# Designing a minibinder against a DUF3788 family protein

The target was a DUF3788 family protein from Phycisphaerales.

Target sequence: MSQMPQPTHTPWIDRFNTPSIDTLLEQYESHALTLAQNALKGLTEIVETEPAIEWKGLPWRWTCVYRAEGEPEPCVYLIPTPDWPSIAMPVPASVVEELLAKRSSSRYIKETLLHACQVGHIRWAEWSIQGRAQLSDVLGLAQGIINGQPV

Starting binder sequence: NKKLKEKIIEILIEIAGYIEFIIFMLEPSLNYYLKNDDDDDEENEKIIEKLIIIIEILQEIVEFIERLIRELKQ

Predicted complex (target, then binder):
């Protein structure tokens, strides 16, 4: 566990005041801001809905939550973590096993899936997005999982 | 004193936050079992029942903590 400086007031940590998406992204430097904006655009295109801002407790705090139309359960999350945005997905364990078996899956995707926390039959995959190639890989995976395309 | 109350409130908020996240992570697992519960699987039904009870208890704990925080802020 890294030692962090005590945070100044930020909208992300303020449980009692729901921030806007724009406010959450203001924390990011130029490169990370571009990645976060592109992540939101890509996820919105994949899910075809706008995200809701929801408090998820600790450590995710205020999180952008995507639900496909007509589905009460979220399918993907963008977490405005400090420094770099994160994308997370609950993925059935059987789907994770299929993805790990494919030769075409990138090392970045496979490494995260191997370490995804398992709760029942669901594996929680989470990626820190620090580059365009990483974002592209995660969005491709999300498209396959969410829209039923074979991965 | 006021400084002690503020510290207690901060700790209670953190505890509630971690419990809220546990509830959150249990929900997709519950929903997965519910979606796949159309085959006479008696063990699956027991797991569903236990998850519902656990989530309800955790939610009651969060609500209790939130009431304590409100009382301390008076």

Every binding outcome here was computed from predicted structures, and nothing was measured.

## 1. p.Lys73Arg

The first swap replaced Lys73, which sat in the binder's second helix and only grazed target Phe16. Predicted binding was essentially unchanged. Arg73 made no lasting target contact, suggesting that this position contributed little. The starting design remained the template, the best design so far and the basis for the next mutant.

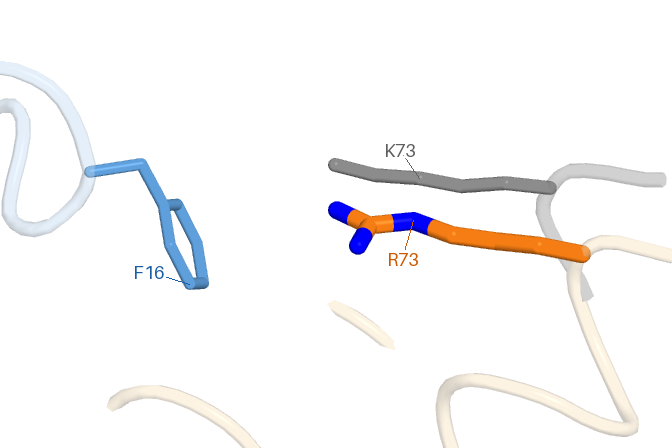
The p.Lys73Arg swap beside target Phe16, with the old side chain in gray, the new one in orange and target residues in blue. Throughout, dashed lines are the polar contacts of just the one model drawn; the text goes by what most predictions agree on, which may be fewer bonds.

## 2. p.Gly17Ala and p.Phe21Arg

In the binder's first helix, Gly17 formed a backbone-to-backbone hydrogen bond with target Leu58, while Phe21 lay against target Leu58, Pro59 and Trp60. Swapping both was predicted to impair binding severely, and the template was kept.

The mutant could not be placed reliably on the target. An added methyl group may have obstructed the close backbone approach, or a charge may have suited the nonpolar patch poorly, but the effects could not be separated.

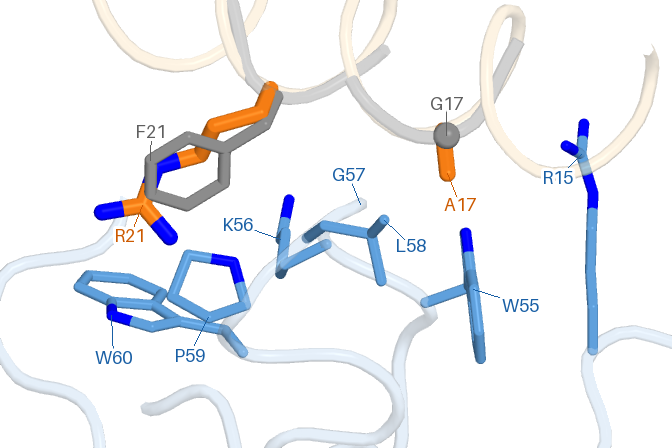
The p.Gly17Ala and p.Phe21Arg swaps with target Arg15 and the stretch from Trp55 to Trp60.

## 3. p.Leu26Val

Binder Leu26, in the first helix, brushed target Val119. Shortening it to valine made little difference to predicted binding. Val26 kept that marginal contact, and binder Met25 gained a backbone hydrogen bond to target Trp124 without evident benefit. The swap was not retained.

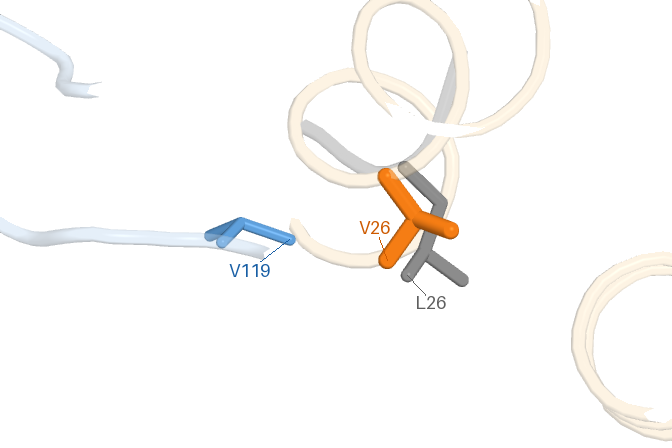
The p.Leu26Val swap next to target Val119.

## 4. p.Glu20Asp

Glu20, in the binder's first helix, formed a salt bridge with target Arg15 and a hydrogen bond to target Trp55. Aspartate here was predicted to impair binding, so glutamate stayed.

Asp20 kept the salt bridge but lacked the hydrogen bond, while binder Tyr18 gained contact with target Pro59. Being one methylene shorter, aspartate probably positioned the same charge less well.

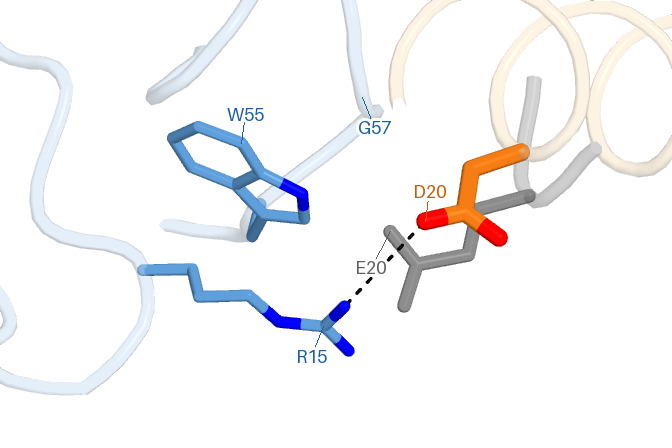
The p.Glu20Asp swap among target Arg15, Trp55 and Gly57.

## 5. p.Glu66Phe

From the second helix, binder Glu66 also formed a salt bridge with target Arg15. The phenylalanine mutant was predicted to improve binding and became the template.

Phe66 rested against Arg15. An aromatic ring can lie along arginine's flat charged group or its hydrocarbon stem, which may have been worth more than another salt bridge to a residue already paired with binder Glu20.

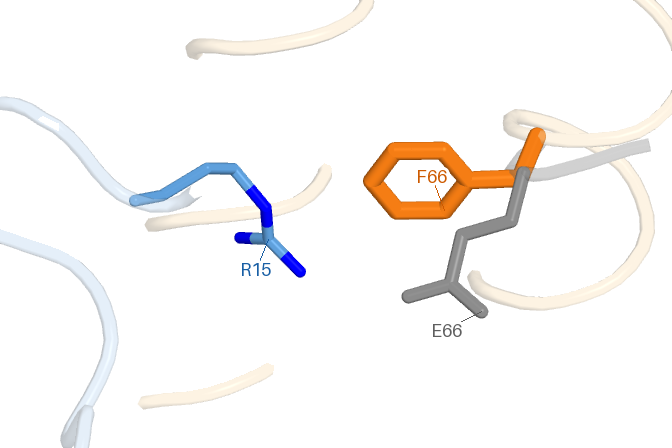
The p.Glu66Phe swap beside target Arg15.

## 6. p.Ile13Leu and p.Ser29Ala

Both swaps lay in the binder's first helix. Ile13 lightly touched target Arg15 and Phe16, while Ser29 sat against target Val119 and hydrogen-bonded to its backbone. Together the swaps were predicted to improve binding, and both entered the template.

Leu13 grazed Arg15, and Ala29 stayed against Val119 without the hydrogen bond. These contacts did not explain the gain. Both new residues generally favor helices more than those they replaced, which may have helped, but neither could be credited alone.

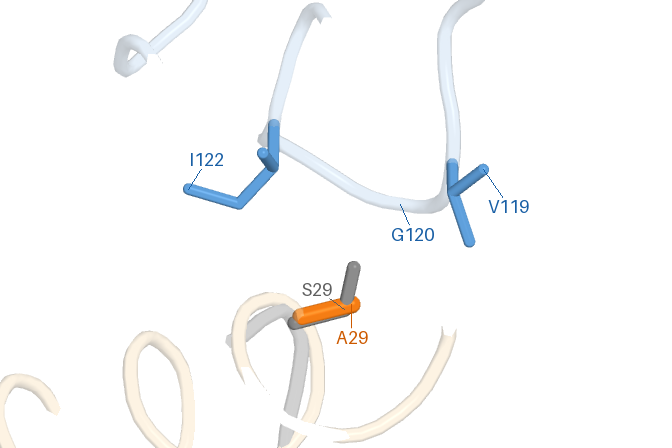
The p.Ser29Ala swap with target Val119, Gly120 and Ile122.

## 7. p.Glu14Tyr and p.Tyr32Ile

Along the first helix, binder Glu14 touched target Leu58, and binder Tyr32 spanned target Pro92, His121 and Ile122. This double mutant was predicted to impair binding greatly and was discarded.

Tyr14 still touched Leu58, but Ile32 reached only Ile122. Binder Phe21 and Pro28 lost contact with target Leu58 and Ile122, respectively, although binder Tyr18 gained target Pro59. Removing the broad ring at position 32 was a plausible cause, but the bulkier residue at 14 may also have shifted the helix.

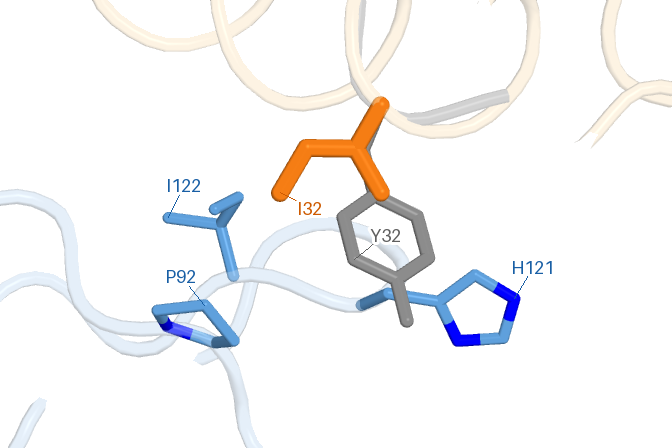
The p.Tyr32Ile swap with target Pro92, His121 and Ile122.

## 8. p.Glu20Asp

In the updated template, binder Glu20 still engaged target Arg15 and Trp55. Aspartate was again predicted to impair binding and was left out.

This time Asp20 kept both the salt bridge and the hydrogen bond, so a missing bond could not explain both results. More likely, the longer glutamate reached its partners with better geometry.

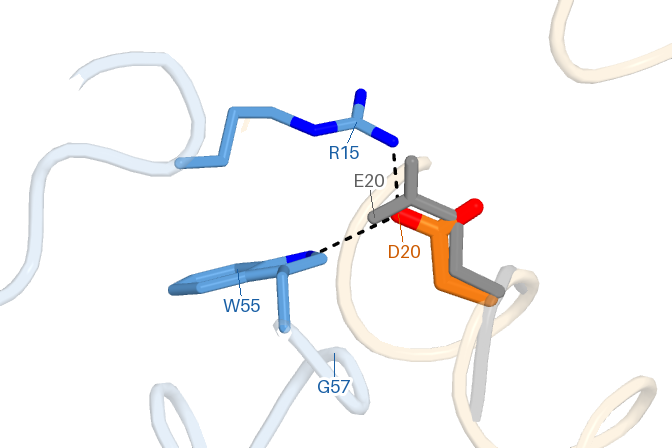
The p.Glu20Asp swap with target Arg15, Trp55 and Gly57.

## 9. p.Phe66Tyr

This swap added a hydroxyl to binder Phe66, whose ring lay against target Arg15 and Phe16. Predicted binding held about level, leaving the template as it was.

Tyr66 hydrogen-bonded to Arg15 in place of the earlier packing, and binder Met25 lost its backbone hydrogen bond to target Trp124. The site appeared to accept either aromatic residue.

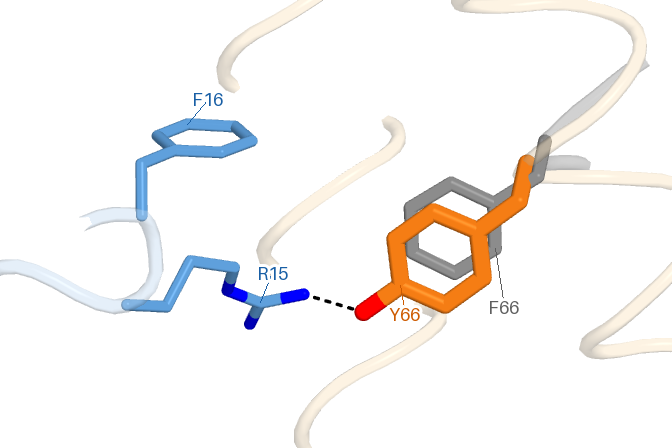
The p.Phe66Tyr swap beside target Arg15 and Phe16.

## 10. p.Phe21Leu and p.Phe66Tyr

Binder Phe21 covered target Leu58, Pro59 and Trp60, while binder Phe66 contacted target Arg15 and Phe16. Changing both was predicted to impair binding sharply, and neither swap was kept.

Leu21 touched only Leu58, and binder Tyr32 lost target Pro92. Tyr66 retained both neighbors and hydrogen-bonded to Arg15. Since p.Phe66Tyr alone had been neutral, suspicion fell on position 21.

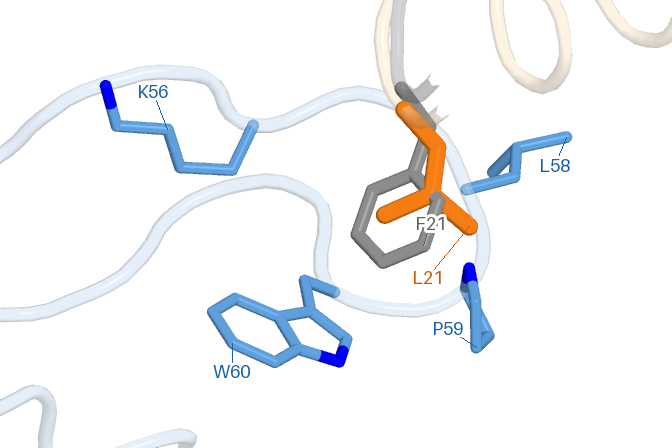
The p.Phe21Leu swap with target Lys56, Leu58, Pro59 and Trp60.

## 11. p.Phe21Leu

Here the only residue changed was binder Phe21, which lay across the target's Leu58 to Trp60 loop. By itself, leucine was predicted to impair binding severely, so the template kept phenylalanine.

Leu21 reached Leu58 and Trp60 but missed Pro59, and the backbone hydrogen bond between binder Met25 and target Trp124 disappeared. Hydrophobicity alone seemed insufficient, as the short, branched side chain probably could not span the loop as the ring did.

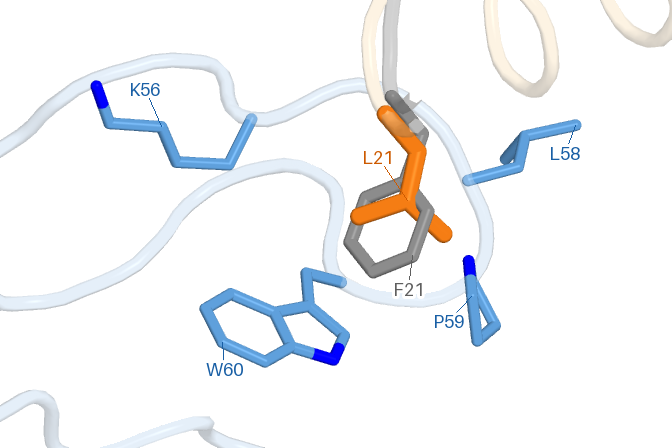
The single p.Phe21Leu swap among target Lys56, Leu58, Pro59 and Trp60.

## 12. p.Phe24His

Phe24, in the binder's first helix, nestled among target Lys56, Trp60, Tyr77 and Trp124. Histidine was predicted to improve binding, and this mutant became the template.

His24 touched the same residues, so the contacts offered no direct explanation. A somewhat smaller side chain may have fitted more comfortably among these bulky neighbors.

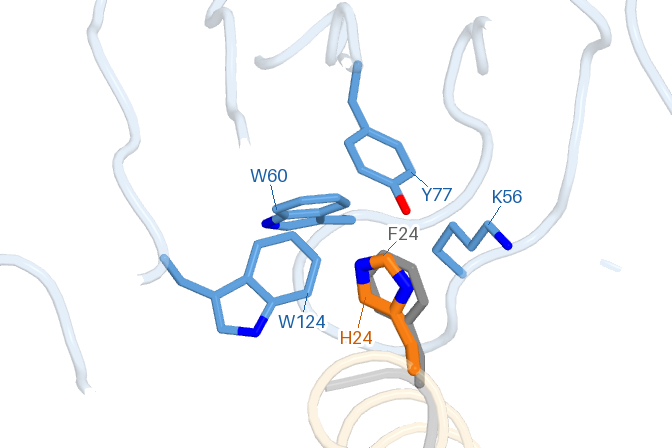
The p.Phe24His swap among target Lys56, Trp60, Tyr77 and Trp124.

## 13. p.Lys3Glu

Binder Lys3, near the start of the first helix, had no persistent contact with the target. Reversing its charge left predicted binding about the same. Glu3 also stayed clear of the target, which probably explained the indifference, and the template did not change.

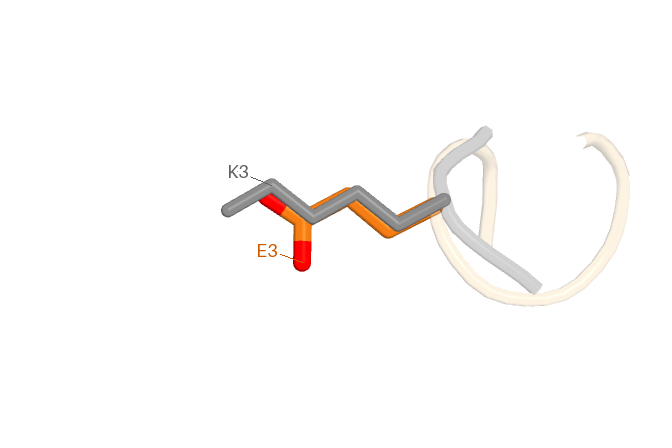
The p.Lys3Glu swap, with no target residue near enough to draw.

## 14. p.His24Val

Valine replaced binder His24, whose ring contacted target Lys56, Trp60, Tyr77 and Trp124. The swap was predicted neither to improve nor to impair binding appreciably, and histidine stayed.

Val24 touched only Lys56. Contact with the aromatic cluster thus appeared dispensable at this position, consistent with the idea that modest size mattered more than having a ring.

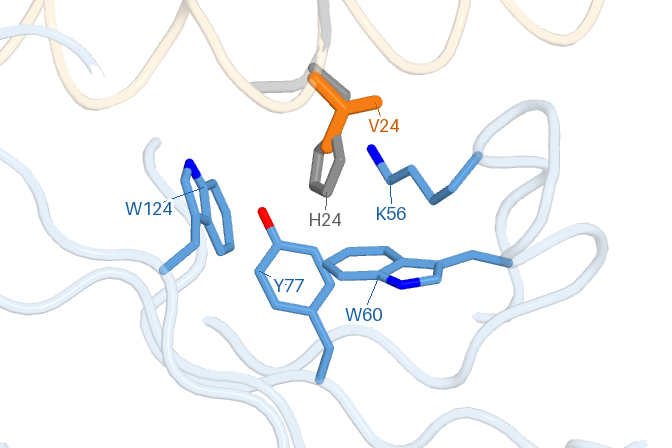
The p.His24Val swap with target Lys56, Trp60, Tyr77 and Trp124.

## 15. p.Pro28Met and p.Ala29Leu

In the first helix, binder Pro28 fitted against target Pro90, Ile122 and Trp124, and binder Ala29 against target Val119. Enlarging both was predicted to impair binding heavily, and the mutant was dropped.

Met28 contacted target Tyr77 and Trp124 instead, while Leu29 stayed on Val119. Binder His24 lost contact with Trp124, and binder Met25 and Asn31 lost their hydrogen bonds to target Trp124 and Glu73, respectively. Extra bulk may have displaced the helix, or removing proline may have altered its shape. Neither swap was tested alone.

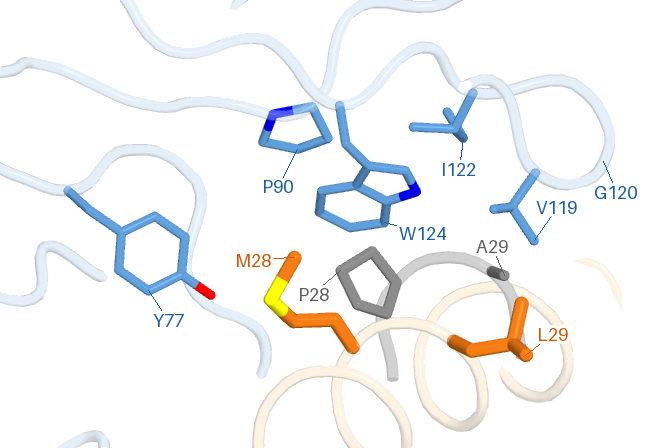
The p.Pro28Met and p.Ala29Leu swaps with target Tyr77, Pro90, Val119, Ile122 and Trp124.

## 16. p.Phe21Gln and p.Tyr32Arg

Polar side chains replaced two binder rings: Phe21, on target Leu58, Pro59 and Trp60, and Tyr32, on target Pro92, His121 and Ile122. The pair was predicted to impair binding and was not carried forward.

Gln21 preserved the loop contacts, whereas Arg32 lost His121. Flexible polar chains probably packed less snugly than rings, although each swap's share of the loss remained unknown.

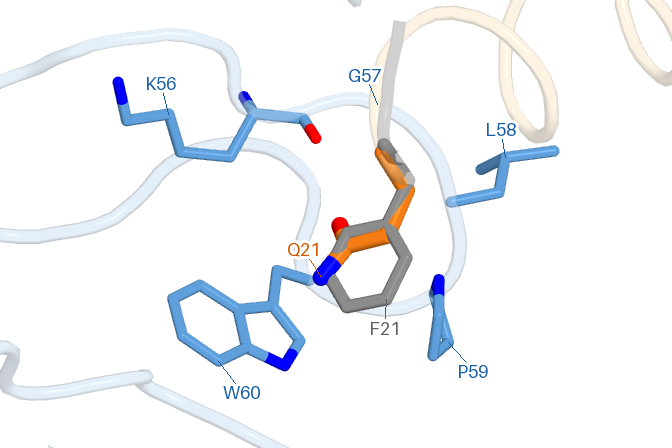
The p.Phe21Gln swap beside the target stretch from Lys56 to Trp60.

## 17. p.Lys3Glu and p.Glu6Gln

Neither Lys3 nor Glu6, early in the binder's first helix, made a stable target contact. With both swapped, predicted binding scarcely moved, and the template stood. Glu3 and Gln6 were presumably too far from the interface to matter.

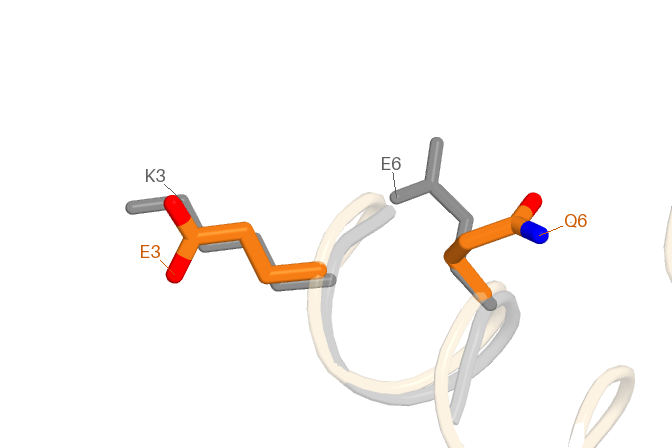
The p.Lys3Glu and p.Glu6Gln swaps, with no target residue close enough to show.

## 18. p.Glu14Gln

This swap removed the charge from binder Glu14, which leaned on target Leu58. No appreciable change in binding was predicted, and glutamate was retained. The similarly sized Gln14 made the same contact, suggesting that it did not depend on charge.

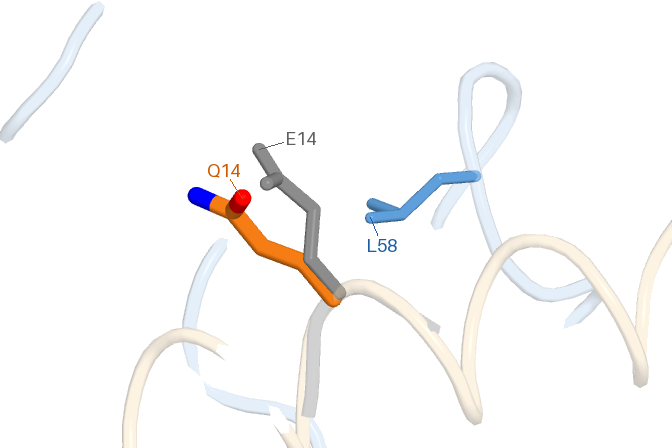
The p.Glu14Gln swap next to target Leu58.

## The final design and what the predictions favored

The best design came from mutant 12 and carried p.Ile13Leu, p.Phe24His, p.Ser29Ala and p.Glu66Phe. It was predicted to bind far better than the starting design, with a confidently modelled interface.

Final binder sequence: NKKLKEKIIEILLEIAGYIEFIIHMLEPALNYYLKNDDDDDEENEKIIEKLIIIIEILQEIVEFIFRLIRELKQ

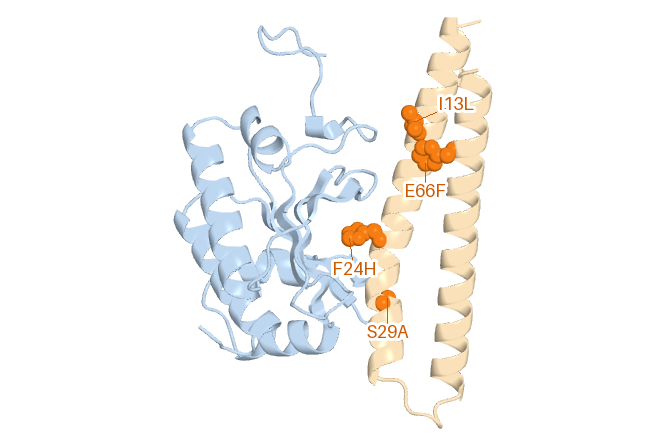
The final complex, with the target in pale blue, the binder in pale orange and side chains that differ from the start as orange spheres.

The binder's first helix carried most of the interface. The predictions most clearly favored phenylalanine at binder position 21, across target Leu58, Pro59 and Trp60, and glutamate at 20, reaching target Arg15 and Trp55. They preferred histidine to phenylalanine at 24, with valine about as good as histidine. On the second helix, they favored phenylalanine or tyrosine at 66, beside target Arg15.

Evidence for other binder positions came from paired swaps. It supported Leu13 together with Ala29, and keeping Gly17 against the target's Leu58 backbone, Pro28 against target Pro90, Ile122 and Trp124, and Tyr32 across target Pro92, His121 and Ile122. The swaps tried at binder positions 3, 6, 26 and 73, and glutamine at 14, made little predicted difference.

The predictions argued against shortening binder Glu20 or replacing the Phe21 ring and, less certainly, against adding bulk at 17, 28 and 29 or giving up the ring at 32.